A phenylalanine on one of the target's helices lay at the heart of the site, surrounded by hydrophobic side chains from the binder's heavy chain. The target was a DprA winged helix domain-containing protein from an Acidobacteriota bacterium, possibly a single domain of it, and the binder was an antibody Fv. All structures and binding effects described here were predicted by computation, and none was measured at the bench.

Target sequence: MRLALTPETGAESPGAQTASLFQEPSLSPHEKKIYKVLKADEAMHLDEIIEKLELELSSSEIFAAMFELELAGKVKQRPGKNFVRSFSLTCF

Starting Fv: VH: EVQLQQSGPELVKPGASVKMSCKASGYDFTRNFAHWVKQKPGQGLEWIGFIVPLFDFVKYNEKFKGKATLTSDKSSSTAYMELSSLTSKDSAVYYCARRPFQDLGTIYWGQGTTLTVSS VL: DVLMTQTPLSLPVSLGDQASISCRSSQSLQSSGGGYLLEWYLQKPGQSPKLLIYKVSNRASGVPDRFSGSGSGTDFTLKISRVEAEDLGVYYCFQEFSRPYTFGGGTKLEIK

In silico complex, binder last:
């Protein structure tokens, strides 16, 4: 998993093309809703995630989308049933 | 092939507790909902709650909070329900039902566990 | 709690008849994902329930095409185009949108 700001592909303008390719094109509508309620720098308890979405999505829909996000590395589980957005980090 | 095997019938006295089981085979037990459902003889179905073993996450119907306790054991692919302070009102068939996260059109039901609470 | 009201409570039929079962919810079952989270189950005598229809109109795997579901808002219908002997039993609608999840009271499909 990479979080590259400007990948070094052979496509001469990789930054713009890479950014376009990695904007949320692969998130389903349900995954987008979950991703938007999560915080970038702070974990959120699973109860809170469900509470924020339960008027819009069923538990089945929420858990299916959470699982897809975790499998894709876009969400990470922390201790105590807490979840945070995953950074595809530009790691040094 | 997916199979859910529930524990056998229970005959217990009022005031006791019982713990029944629901073992899965041929299926990834951790990535599903394990629901529990009550059915009194000749009556309809009532949802008790679910556990999601992957996250060790439980939700209860408020009517059963304090009556039912849902747990699971990932290593044995088994979900459990314990019913406490039993009365004759708890006599019923109890089903487990397992729904995979990624397939809303699929749910597997166990054969049911008959509980009889008799003095 | 979402109340699920089924009618009729008993539906006597002859084999080959069309059957129609109604389910009404006390509040909308619409999710933002565009589907109603309403299901239909059949429980045959001595058996556990079996899923027939999910999200209002989708047949579960292995369910014959003589079963169809429809509806919107709070009003939902299960139809069986030509009843066969294996269709006899009790039908339940079920909502999985708002906890506690609730079943309808059941409709017994039986031979006249």
């Amino acid at each position: 998993m990479r979080l590259a700001l400007t990948p070094e592909t052979g496509a001469e303008s990789p930054g713009a093309q890479t950014a376009s390719l990695f904007q949320e094109p692969s998130l389903s509508p349900h995954e987008k809703k979950i991703y938007k309620v999560l915080k970038a720098d702070e974990a959120m308890h699973l109860d809170e995630i469900i509470e924020k979405l339960e008027l819009e999505l069923s538990s089945s829909e929420i858990f299916a989308a959470m699982f897809e996000l975790e499998l894709a590395g876009k969400v990470k589980q922390r201790p105590g049933k807490n979840f945070v957005r995953s950074f595809s980090l530009t790691c040094f | 092939e997916v199979q859910l095997q529930q524990s056998g019938p229970e005959l217990v006295k009022p005031g006791a507790s019982v713990k029944m089981s629901c073992k899965a085979s041929g299926y990834d037990f951790t990535r599903n909902f394990a629901h529990w459902v009550k059915q009194k003889p000749g009556q309809g179905l009532e949802w008790i709650g679910f556990i999601v073993p992957l996250f060790d996450f439980v939700k209860y119907n408020e009517k059963f909070k304090g009556k039912a306790t849902l747990t699971s054991d990932k290593s044995s692919s088994t979900a459990y329900m314990e019913l406490s302070s039993l009365t004759s009102k708890d006599s019923a068939v109890y089903y487990c039902a397992r729904r995979p996260f990624q397939d809303l059109g699929t749910i597997y039901w166990g054969q049911g566990t008959t509980l009889t609470v008799s003095s | 709690d979402v109340l699920m009201t089924q009618t009729p409570l008993s539906l006597p039929v002859s084999l080959g008849d069309q059957a129609s079962i109604s389910c009404r919810s006390s509040q909308s079952l619409q999710s933002s994902g565009g589907g109603y989270l309403l299901e239909w189950y059949l429980q045959k005598p001595g058996q556990s329930p079996k899923l027939l229809i999910y999200k209002v109109s989708n047949r579960a795997s292995g369910v014959p095409d003589r079963f169809s579901g429809s509806g919107s808002g709070t009003d939902f219908t299960l139809k069986i185009s030509r009843v066969e002997a294996e269709d006899l039993g009790v039908y339940y609608c079920f909502q999985e949108f708002s906890r506690p999840y609730t079943f309808g009271g059941g409709t017994k499909l039986e031979i006249k």

Binder residues carry HC or LC for the heavy or light chain, numbered sequentially along each chain, and unprefixed residues belong to the target. The central phenylalanine, F63, formed a hydrophobic patch with L46, I50, F67 and F83. The light chain covered the more polar stretch from E54 to E61. Each design was compared with its parent, the best design up to that point.

Design 1 combined HC F33I/LC R99Q, and the modelled interface held steady. The isoleucine kept S60 and F63 but no longer reached S59. The glutamine preserved a hydrogen bond to S59 while giving up the salt bridge to E54, so that charge pair appeared dispensable here. Neither swap was kept.

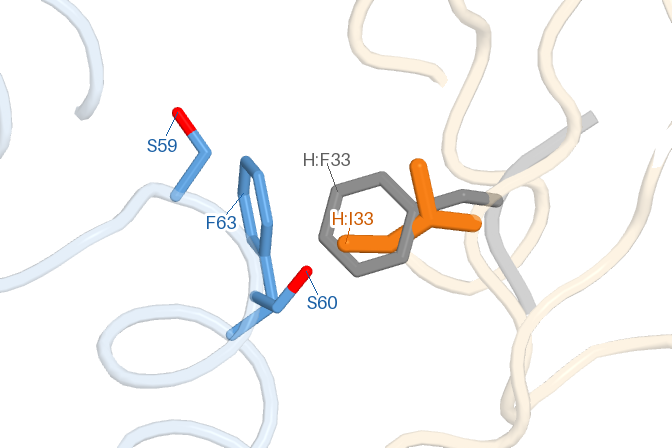
HC F33I beside S59, S60 and F63, with the old side chain gray, the new one orange and target residues blue. These views use one predicted model apiece and draw its polar contacts as dashes; the description keeps to bonds found in a majority of the models.

With HC F50L/HC F55M in design 2, the modelled interface deteriorated. The leucine lost the ring's contact with S59. The methionine held L46, F63 and F83, left Q77, and took over a backbone hydrogen bond to K81 from HC D56. Nearby, D47 lost both its packing against HC F57 and its salt bridge to HC K59. New contacts, including a salt bridge from HC R31 to E70, apparently did not compensate.

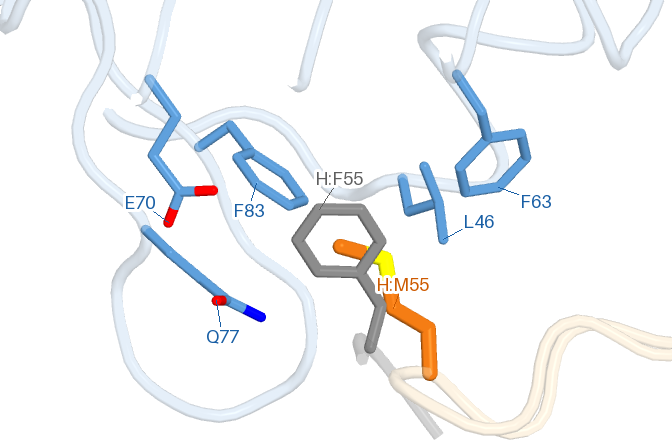
HC F55M with L46, F63, E70, Q77 and F83.

Design 3, HC F101L/LC S31L, left the modelled interface about level. In CDR-H3, leucine covered F63, A64 and F67 as the phenylalanine had. In CDR-L1, a hydrogen bond to E61 gave way to packing against E56 and L57. Both swaps may have been neutral, or their effects may have cancelled, and the parent stayed.

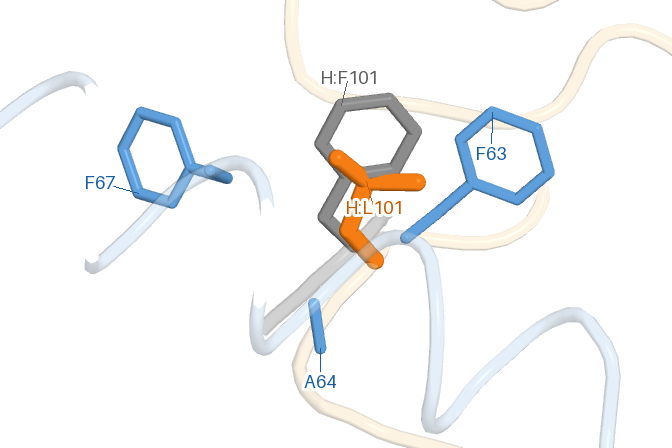
HC F101L with F63, A64 and F67.

HC F33Y/HC F50S made up design 4, whose modelled interface deteriorated sharply. The tyrosine kept S59 and F63 but lost S60, and the serine made no lasting contact with the target. D47 again parted from HC F57 and HC K59. Replacing a large ring with a small polar group may have removed support for CDR-H2, although the added tyrosine hydroxyl could also have contributed.

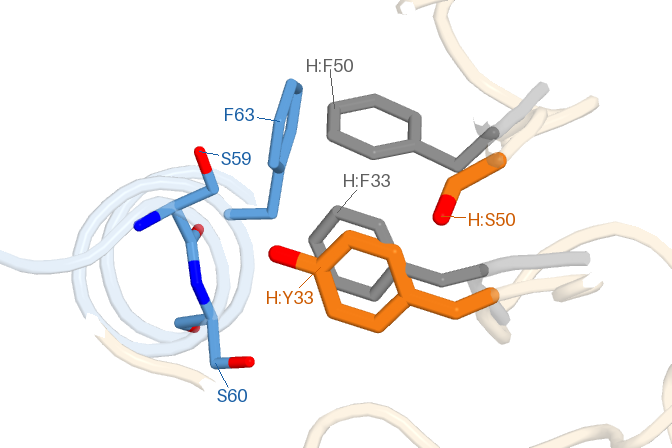
HC F33Y/HC F50S with S59, S60 and F63.

Design 5 carried HC F55L/LC G33Y, with little net effect on the modelled interface. The smaller leucine retained F63 and F83 but fell short of L46 and Q77. Where glycine had only grazed H30, tyrosine lay against P29, H30 and K33. This added surface may have offset the thinner packing and the loss of the hydrogen bond from LC Y101 to S59. The parent was retained.

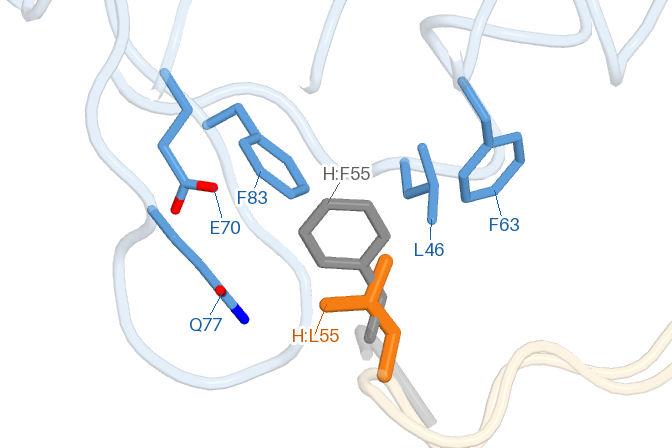
HC F55L with L46, F63, E70, Q77 and F83.

After HC R31S/LC S31T in design 6, the modelled interface was essentially unchanged. Serine still touched F67, suggesting that this contact did not require arginine's length or charge. Threonine rested against E61 without the former hydrogen bond. Neither swap went forward.

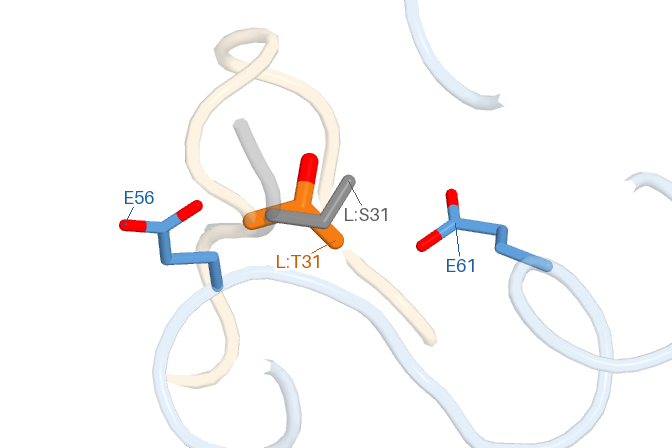
LC S31T with E56 and E61.

Design 7 introduced HC V52L/HC F55W, and the modelled interface remained on a par with the parent's. Leucine met F63 as valine had. Tryptophan kept L46, F63 and F83 and exchanged Q77 for M66, while LC E96 lost its hydrogen bond to S60. The patch seemed to accommodate extra bulk without rewarding it, and the pair was dropped.

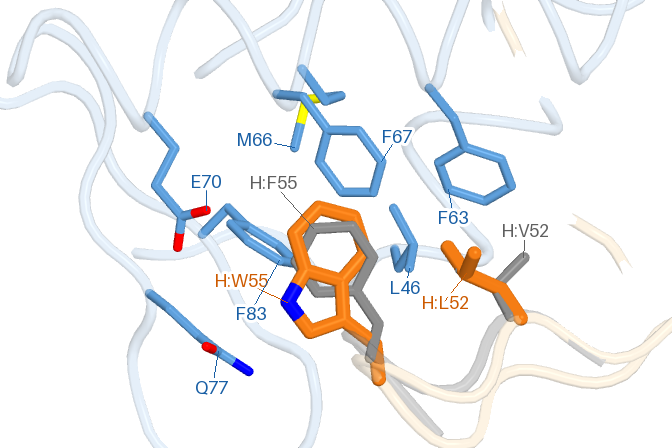
HC V52L/HC F55W with L46, F63, M66, F67, E70, Q77 and F83.

In design 8, HC F57M/LC G33Y, the modelled interface deteriorated. Methionine preserved the contacts with L46, I50 and F63 but not with D47. The tyrosine touched P29, H30, K33 and L57. Since that tyrosine had been tolerated in design 5, the likelier cause was the exchange of a flat, rigid ring for a flexible chain at HC 57.

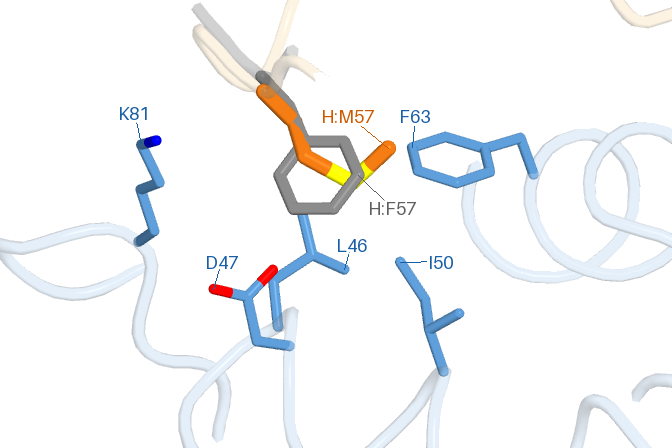
HC F57M with L46, D47, I50, F63 and K81.

Design 9 paired HC F50L/LC S32G and gave a deterioration of the modelled interface. Leucine again failed to hold S59, and HC F57 again slipped off D47. Glycine kept the backbone hydrogen bond to E56, which needs no side chain, but lost serine's packing there. The resemblance to design 2 pointed toward HC F50L, without clearing the glycine.

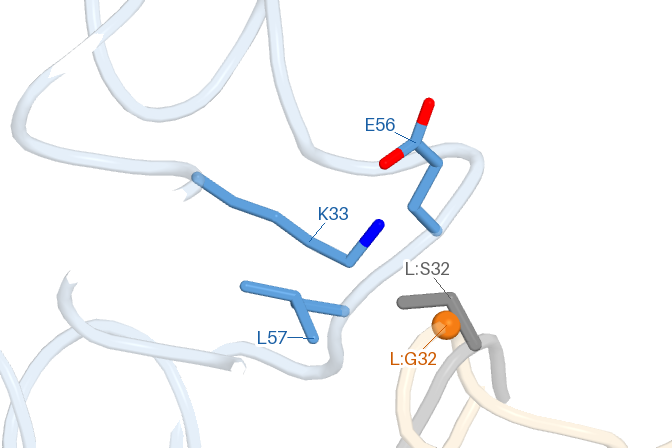
LC S32G with K33, E56 and L57.

Under HC F50T/HC V52I, design 10, the modelled interface deteriorated severely. Isoleucine stayed on F63, but threonine lost S59, and D47 was released by both HC F57 and HC K59. Every replacement of HC F50 had now accompanied a setback, largest with small polar residues, though none was tested alone. A plausible reading was that this ring braced the neighbouring side chains against D47.

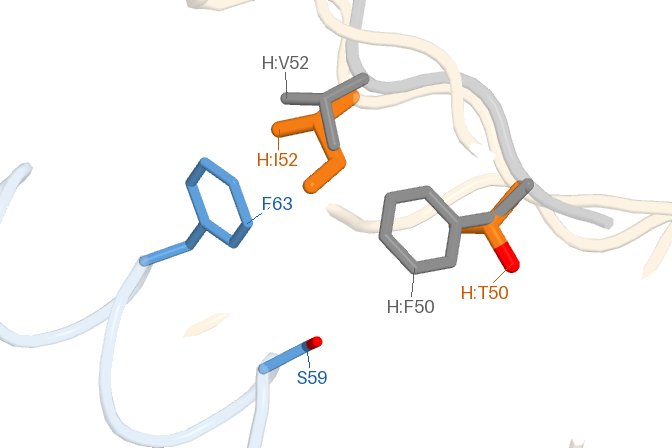
HC F50T/HC V52I with S59 and F63.

Design 11, LC G33N/LC E96D, made no appreciable difference to the modelled interface. Asparagine only brushed H30, like the glycine before it. Aspartate, one carbon shorter than glutamate, lost the hydrogen bond to S60 and merely skimmed S58 and S60, so that bond seemed to count for little. The starting Fv was still the parent.

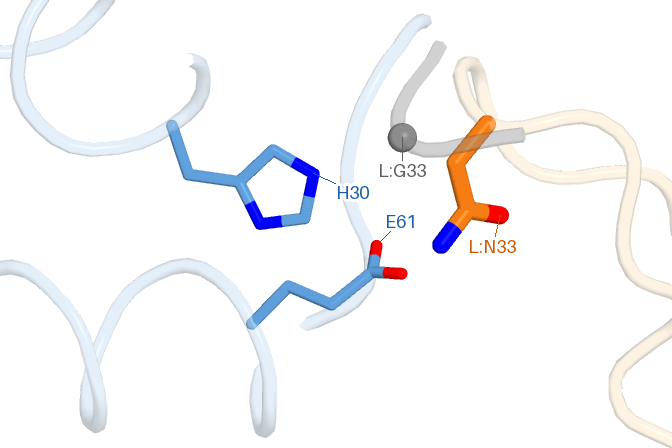
LC G33N with H30 and E61.

With HC L54R/LC E96D in design 12, the modelled interface improved. The leucine had made only glancing contact with F67, whereas arginine formed a salt bridge with E70, an acid at the rim of the hydrophobic patch. The aspartate behaved as in design 11, where it had brought no evident gain, making the long, positive side chain the probable source. Both swaps entered the new parent.

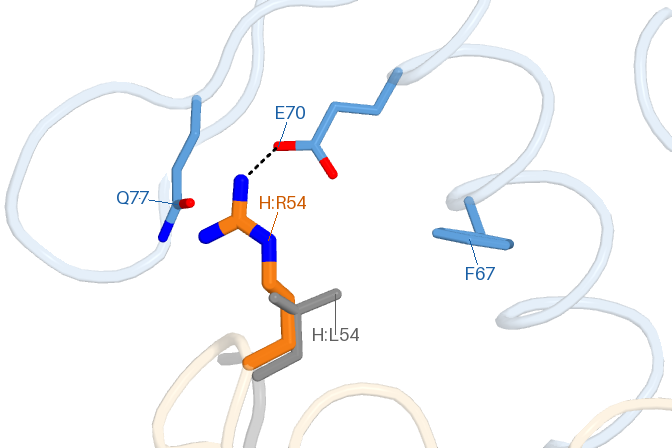
HC L54R with F67, E70 and Q77.

Design 13 added LC S31L/LC S98Q, and the modelled interface improved further. Leucine traded the hydrogen bond to E61 for packing along E56, L57 and S58, and the backbone hydrogen bond of LC S32 moved from E56 to L55. Neither residue at LC 98 touched the target consistently. The leucine offered the visible explanation, but design 3 had included it without a gain, so an indirect effect of the glutamine remained possible. HC F50 also left S59, hinting that its value lay beyond that contact. This design became the parent.

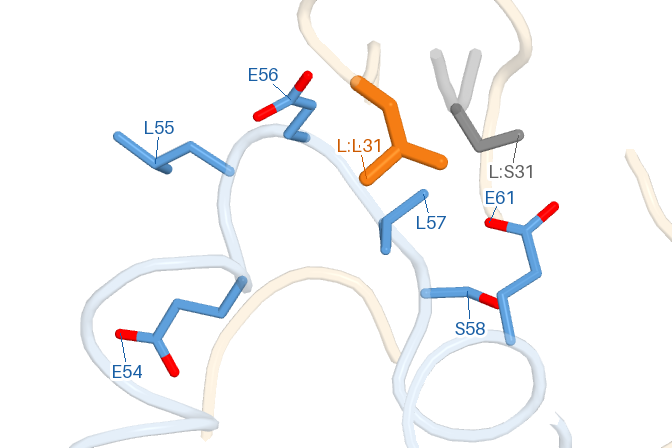
LC S31L with E54, L55, E56, L57, S58 and E61.

HC F55Y/LC S32L, design 14, brought an improvement in the modelled interface. Tyrosine kept the ring against L46, F63, E70 and F83, exchanged M66 for Q77, and added a hydrogen bond to E70. Its hydroxyl-bearing ring seemed well matched to a hydrophobic surface bordered by a carboxylate. The leucine retained the backbone bond to L55 and added packing against L55 and E56. Either swap could have supplied the gain, and both were carried forward.

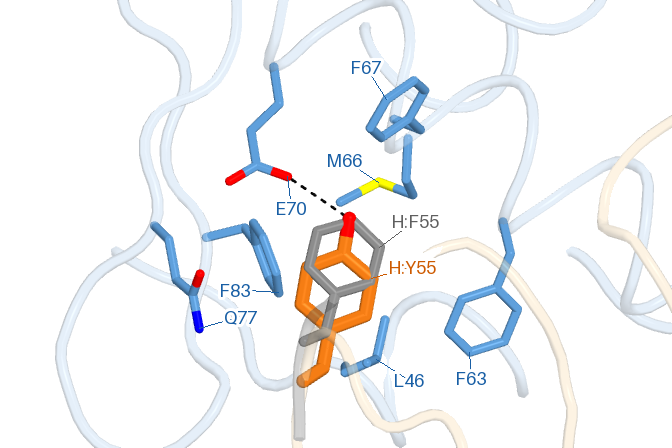
HC F55Y with L46, F63, M66, F67, E70, Q77 and F83.

In design 15, HC Y55F/HC F101L, the modelled interface deteriorated. Without its hydroxyl, the ring at HC 55 lost E70 and Q77 and instead touched M66 and F67. The leucine held F63 and A64 but, unlike in design 3, missed F67. The result fitted a useful hydrogen bond to E70, though reduced CDR-H3 packing could also have explained it. The parent stayed.

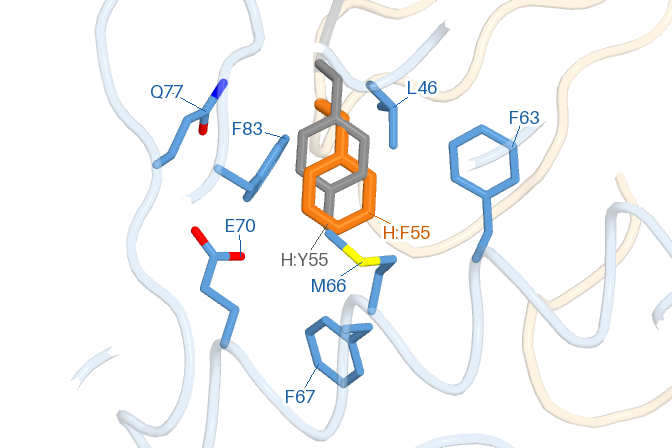
HC Y55F with L46, F63, M66, F67, E70, Q77 and F83.

Design 14 was the best overall, carrying HC L54R/HC F55Y and LC S31L/LC S32L/LC E96D/LC S98Q. Its modelled interface was greatly improved over the start and was predicted with confidence.

Final Fv: VH: EVQLQQSGPELVKPGASVKMSCKASGYDFTRNFAHWVKQKPGQGLEWIGFIVPRYDFVKYNEKFKGKATLTSDKSSSTAYMELSSLTSKDSAVYYCARRPFQDLGTIYWGQGTTLTVSS VL: DVLMTQTPLSLPVSLGDQASISCRSSQSLQLLGGGYLLEWYLQKPGQSPKLLIYKVSNRASGVPDRFSGSGSGTDFTLKISRVEAEDLGVYYCFQDFQRPYTFGGGTKLEIK

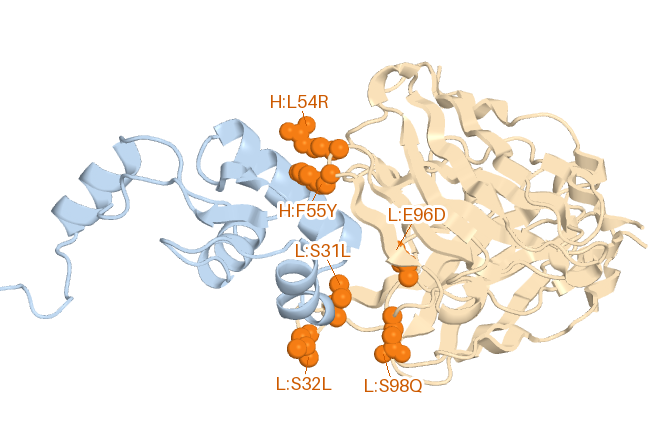
The whole final complex, with the target pale blue, the binder pale orange and the side chains that differ from the start as orange spheres.

For this target, the predictions favored a hydrophobic, largely aromatic enclosure of F63, built from HC F33, HC V52, HC Y55, HC F57 and HC F101. Around it they favored partners for the acidic rim: arginine at HC 54 and tyrosine at HC 55 for E70, and lysine at HC 59 for D47. Along L55 to S58, the preferred design placed leucines at LC 31 and LC 32 and kept a backbone hydrogen bond. It also paired LC R99 with E54 and LC K55 with E61, although several polar light-chain contacts appeared expendable. Extra bulk at HC 52 and HC 55 brought no predicted gain. The predictions disfavored designs that replaced the phenylalanine at HC 50 or HC 57 and loosened the hold on D47, above all those with a small polar residue at HC 50.